# Designing a minibinder against a SUKH-4 family immunity protein

The target was a SUKH-4 family immunity protein from *Micromonospora*.

Target sequence: MNADQFAAVAFLQRWDAESVTRWSSHQEAVIRHKRARAFLLQQGLPRRSLLFEAAEPTGRTQIRRGQVCVLLGSYDEGEQFFLDVERGQVLFGAEGFDDAFPVNATVEMFAQCLLVSERVYPYYSADAGPPAFLSVARRLEALLAAVDPATYELVGSFWKTFVHDVSVGDFAVEDVDWWSP

Starting binder: MRRLSPLFFMLIVRMRREYRRLRRNGDRDGARELRRFFSDLLDFLDDVDDDDDDYDDKVEEYWDEYYSFRRRRRR

All structures and binding outcomes described here were predicted by computation, not measured.

## The charged contacts and the start of helix 1

The first variant combined Arg17→Glu and Arg70→Tyr, and was predicted to bind far worse than the starting design, the initial incumbent. Binder Arg17, in helix 1, had lain against target Tyr75 and formed salt bridges with Asp76, Glu79 and Asp165. Binder Arg70, in helix 3, had paired with target Asp170. The variant had no reliable binding mode, plausibly because both positive charges were lost, though their effects could not be separated.

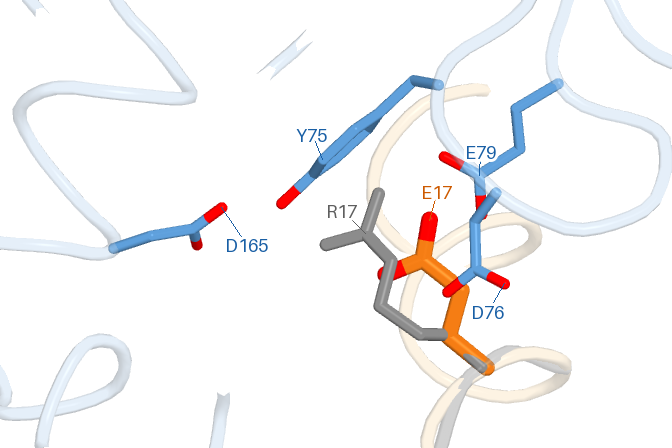
Arg17→Glu, laid onto the earlier pose near target Tyr75, Asp76, Glu79 and Asp165, with the old side chain gray, the new one orange and target residues blue. Only one of the repeated predictions is pictured each time, with dashes for its possible hydrogen bonds; only those that persist from model to model count as bonds in the text.

Arg3→Gln with Arg20→Val gave a worse predicted binder. In the binder's opening loop, Gln3 removed a like-charge encounter with target Arg65 and hydrogen-bonded to the Ala100 backbone. In helix 1, Val20 still touched target Glu77 but lost arginine's hydrogen bond to that backbone and its salt bridges with Asp76 and Glu79. These losses may have outweighed any benefit at position 3.

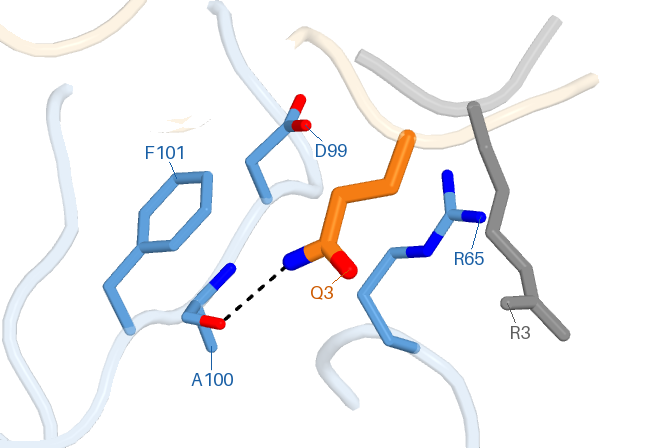
Arg3→Gln beside target Arg65, Asp99, Ala100 and Phe101.

In the variant with Phe9→Leu and Arg16→Gln, predicted recognition of the target was far poorer, and no convincing complex emerged. Binder Phe9 had nestled among target Phe92, Gly93, Ala94, Phe97 and Phe101, while binder Arg16 had hydrogen-bonded to the target's Glu95 backbone. Leucine might fill that aromatic site poorly, and glutamine might fall short of the backbone. Either could have contributed.

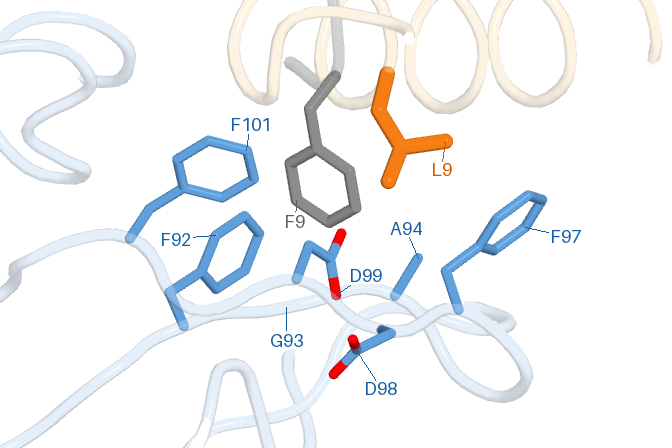
Phe9→Leu, laid onto the earlier pose among target Phe92, Gly93, Ala94, Phe97 and Phe101.

With Pro6→Glu applied, predicted binding was roughly maintained, and the incumbent stayed. The helix 1 proline had rested against target Phe101, Val155 and Gly156. Glutamate kept the Phe101 contact and gained a salt bridge with target Arg65, but sat near the like-charged Asp99. The gains and losses apparently balanced.

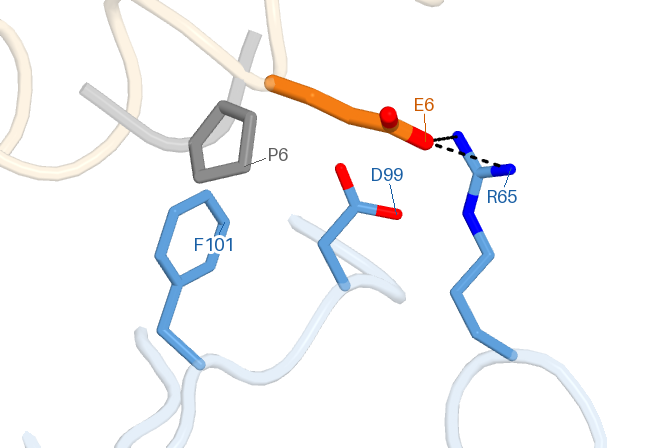
Pro6→Glu near target Arg65, Asp99 and Phe101, with the old binder laid onto the new pose.

In the Arg20→Glu variant, the modelled association was weaker than in the incumbent. Like valine before it, glutamate touched target Glu77 but gave up the backbone hydrogen bond and the salt bridges with Asp76 and Glu79. Together, the two variants suggested that this acidic patch favored a positive partner.

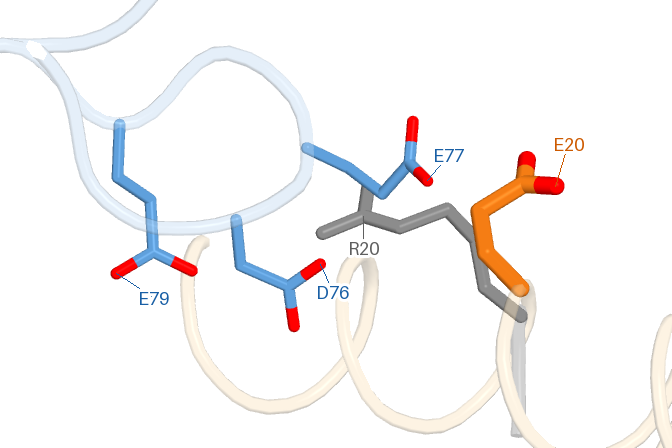
Arg20→Glu facing target Asp76, Glu77 and Glu79.

The Leu4→Tyr variant was predicted to bind about as well as the incumbent and was not adopted. Both side chains reached from the binder's opening loop to target Phe97. The larger ring found no new partner, which may explain why it brought no advantage.

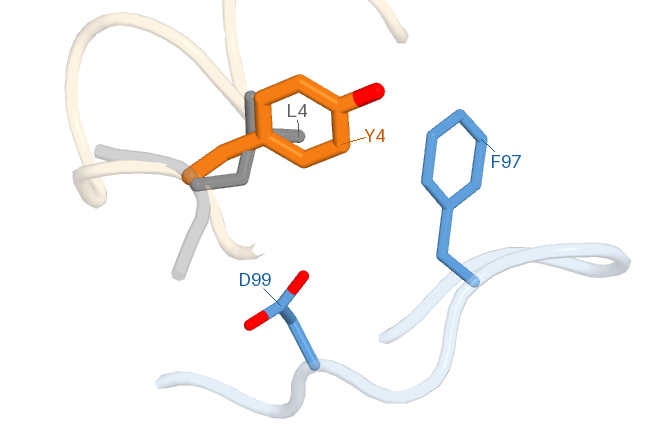
Leu4→Tyr beside target Phe97 and Asp99.

Arg70→Glu made for a far worse predicted binder, with no dependable placement on the target. The substitution put a negative charge where binder Arg70 had formed a salt bridge with target Asp170, probably turning attraction into repulsion.

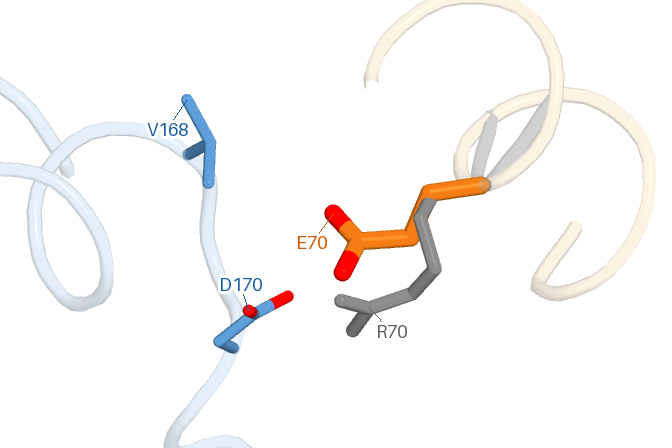
Arg70→Glu, laid onto the earlier pose near target Val168 and Asp170.

## Helix 1 and the target's aromatic surface

In the Met10→Tyr variant, predicted recognition was better, and this design became the incumbent. Binder Met10 had contacted target Phe92 and Thr161. Tyrosine kept both and also reached Gly156 and Phe158, so its broad ring probably covered this surface more fully. Binder Arg17 lost its salt bridge with target Asp165, evidently an affordable loss.

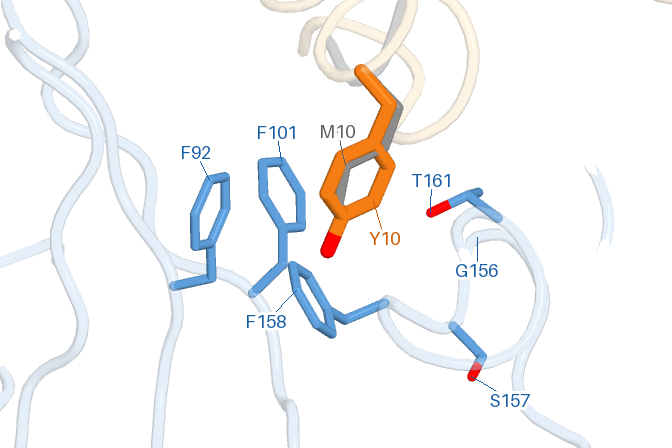
Met10→Tyr among target Phe92, Phe101, Gly156, Ser157, Phe158 and Thr161.

With Pro6→Ala applied to the new incumbent, predicted binding was greatly reduced. Where proline had touched target Phe101, alanine lay against Asp99 and Ala100, with a backbone hydrogen bond to Asp99. The binder as a whole shifted, and its Phe9 lost contact with target Phe92, Gly93 and Phe101. That displacement probably cost more than the new contacts returned.

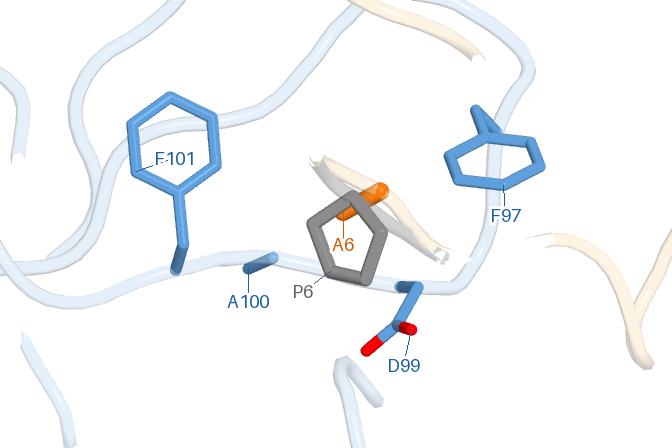
Pro6→Ala near target Phe97, Asp99, Ala100 and Phe101, with the old binder laid onto the new pose.

In the variant pairing Phe9→Leu with Arg17→Ile, the computed association was far weaker than in the incumbent, and no trustworthy complex was found. Binder position 9 lost the ring that had fitted among the target's phenylalanines. Position 17 lost the charge that had paired with target Asp76 and Glu79. Both losses were plausible causes, but neither was isolated.

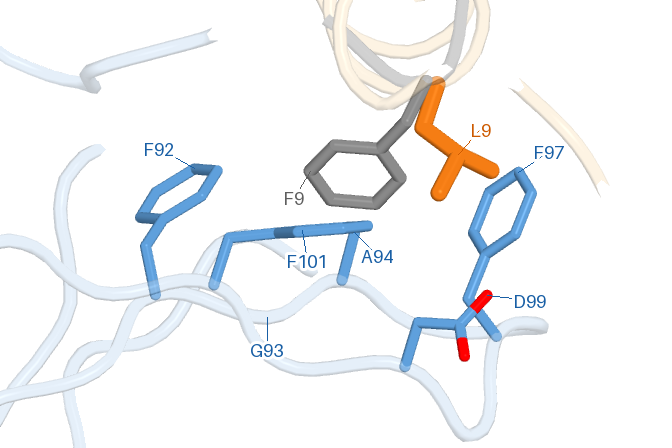
Phe9→Leu, laid onto the earlier pose near target Phe92, Ala94, Phe97 and Phe101.

The variant with Leu7→Ser and Arg21→His was predicted to bind better and became the incumbent, carrying Tyr10 forward. Binder Leu7 had only grazed target Gly156, whereas serine hydrogen-bonded to its backbone. Farther along helix 1, Arg21 had scarcely reached target Asp175, whereas histidine settled against Trp178.

Nearby contacts also rearranged. Binder Pro6 met target Leu154, and binder Tyr10 gained packing and a backbone hydrogen bond with target Phe101 while leaving Gly156 and Thr161. Replacing marginal contacts with definite ones probably helped, although neither substitution could be credited alone.

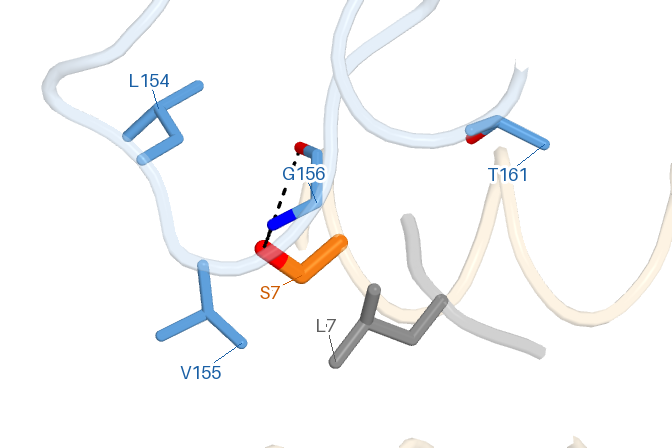
Leu7→Ser beside target Leu154, Val155, Gly156 and Thr161.

Tyr10→Phe with Arg17→Ala yielded a far worse predicted binder. Phenylalanine still packed broadly against the target, but without a hydroxyl it lost tyrosine's hydrogen bonds to the backbone of target Phe101 and Pro102. Alanine hardly reached target Asp76 and Glu79, with which binder Arg17 had formed salt bridges. Lost polar contacts at either position could have been responsible.

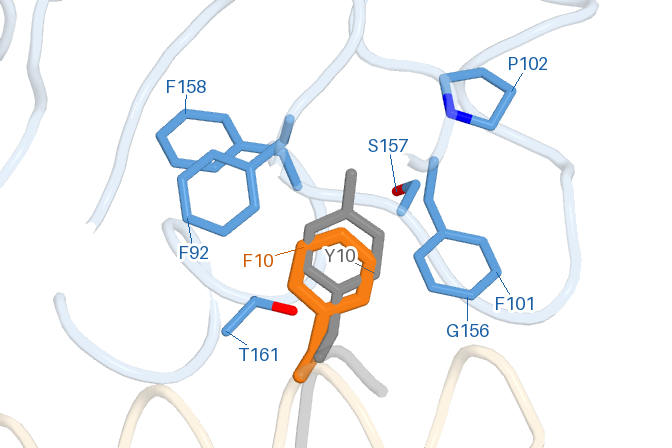
Tyr10→Phe among target Phe92, Phe101, Pro102, Ser157, Phe158 and Thr161.

## Helix 3 and its neighbors in helix 1

In the variant with Asp56→Met and Arg70→Lys, predicted recognition was far poorer. Binder position 56, in helix 3, made no consistent target contact with either side chain. In the incumbent, Arg70 bridged target Asp165 and Asp170 and leaned on Val168. Lysine kept only the Asp170 salt bridge, making position 70 the likelier cause.

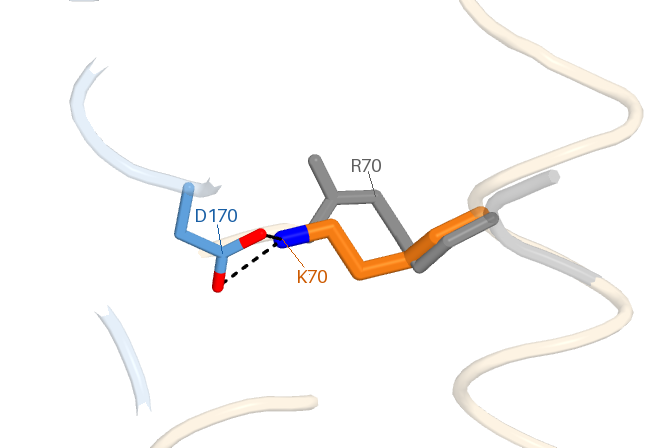
Arg70→Lys near target Asp170, with the old binder laid onto the new pose.

With Arg70→Lys applied alone, predicted binding was again greatly reduced, so the substitution at position 56 was not needed for the decline. Lysine once more reached only target Asp170. In helix 1, Ser7 and Tyr10 lost their hydrogen bonds to the target backbone at Gly156 and Phe101, respectively. Positive charge was apparently insufficient here: arginine's broad guanidinium group can span neighboring carboxylates more readily than lysine's compact amino group.

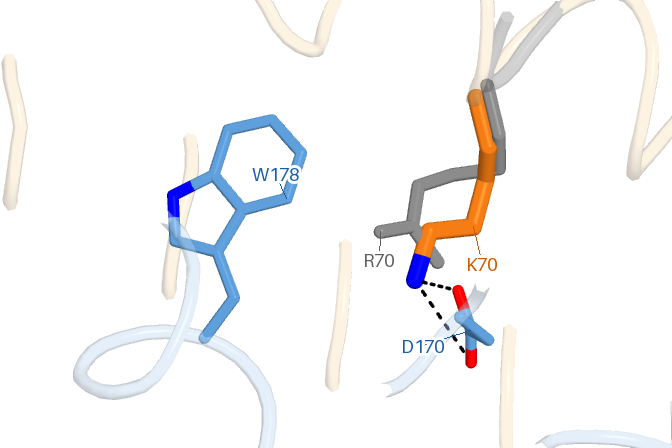
Arg70→Lys with target Asp170 and Trp178, the old binder laid onto the new pose.

In the variant combining Trp63→Met and Tyr67→Trp, the modelled association was far weaker than in the incumbent. Binder Trp63 had covered target Gly156, Thr161 and His164, while methionine made no lasting contact. At binder position 67, tryptophan preserved the packing against target His164, Asp165 and Val168, but hydrogen-bonded to His164 instead of Asp165. Losing the large ring at position 63 was a plausible cause, though it was not tested separately.

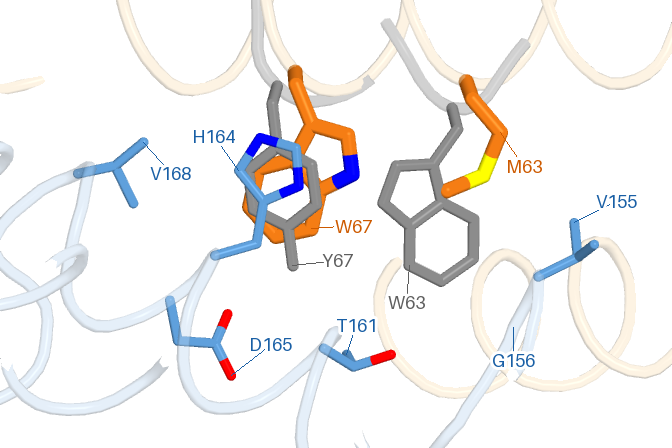
Tyr67→Trp and Trp63→Met near target Gly156, Thr161, His164, Asp165 and Val168.

The Pro6→Ala variant, now built on the incumbent containing Ser7 and His21, was predicted to bind worse. Alanine kept proline's contact with target Phe101 but lost the one with Leu154. Since glutamate had been tolerated in the starting design, proline itself was perhaps not essential. Alanine may simply have been too small to offer anything in exchange.

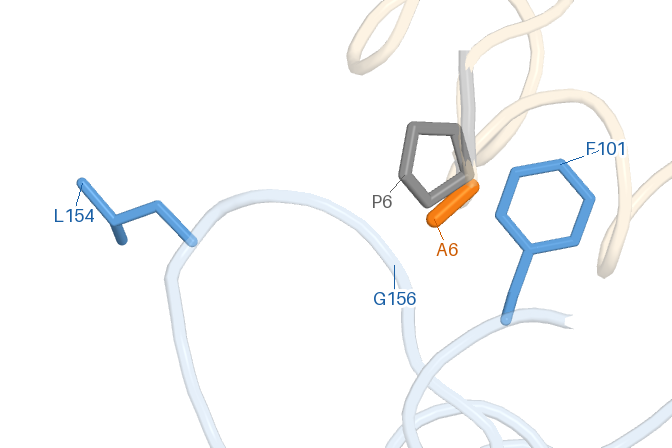
Pro6→Ala beside target Phe101, Leu154 and Gly156.

## The whole interface

The best design carried Leu7→Ser, Met10→Tyr and Arg21→His. It was predicted to bind far better than the starting design, with a confidently modelled interface.

Final binder: MRRLSPSFFYLIVRMRREYRHLRRNGDRDGARELRRFFSDLLDFLDDVDDDDDDYDDKVEEYWDEYYSFRRRRRR

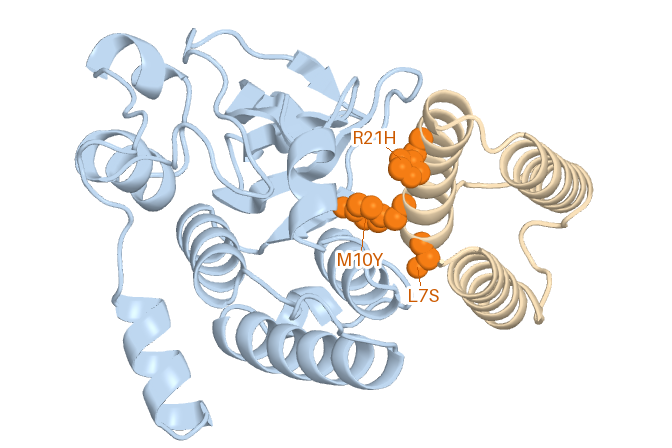
The final complex, with the target pale blue, the binder pale orange and the side chains that differ from the start shown as orange spheres.

The predictions favored an aromatic center on helix 1, with binder Phe9 among target Phe92, Phe97 and Phe101, and Tyr10 combining ring packing with hydrogen bonds to the target backbone. Around it, they favored proline at position 6 and, as a pair, a small hydrogen-bonding serine at 7 and a histidine at 21 against target Trp178. Position 4 accepted either leucine or tyrosine.

The target's acidic patches were best met by arginines: binder Arg17 and Arg20 toward target Asp76 and Glu79, and binder Arg70 between target Asp165 and Asp170. On helix 3, the favored design also kept aromatic Trp63 and Tyr67 against the target helix bearing His164.

The predictions argued against alanine at binder position 6, glutamate at 20 or 70, and even lysine at 70. Shrinking Phe9 or Trp63, or removing the charge of Arg17, also looked unfavorable, although those changes were seen only alongside other substitutions.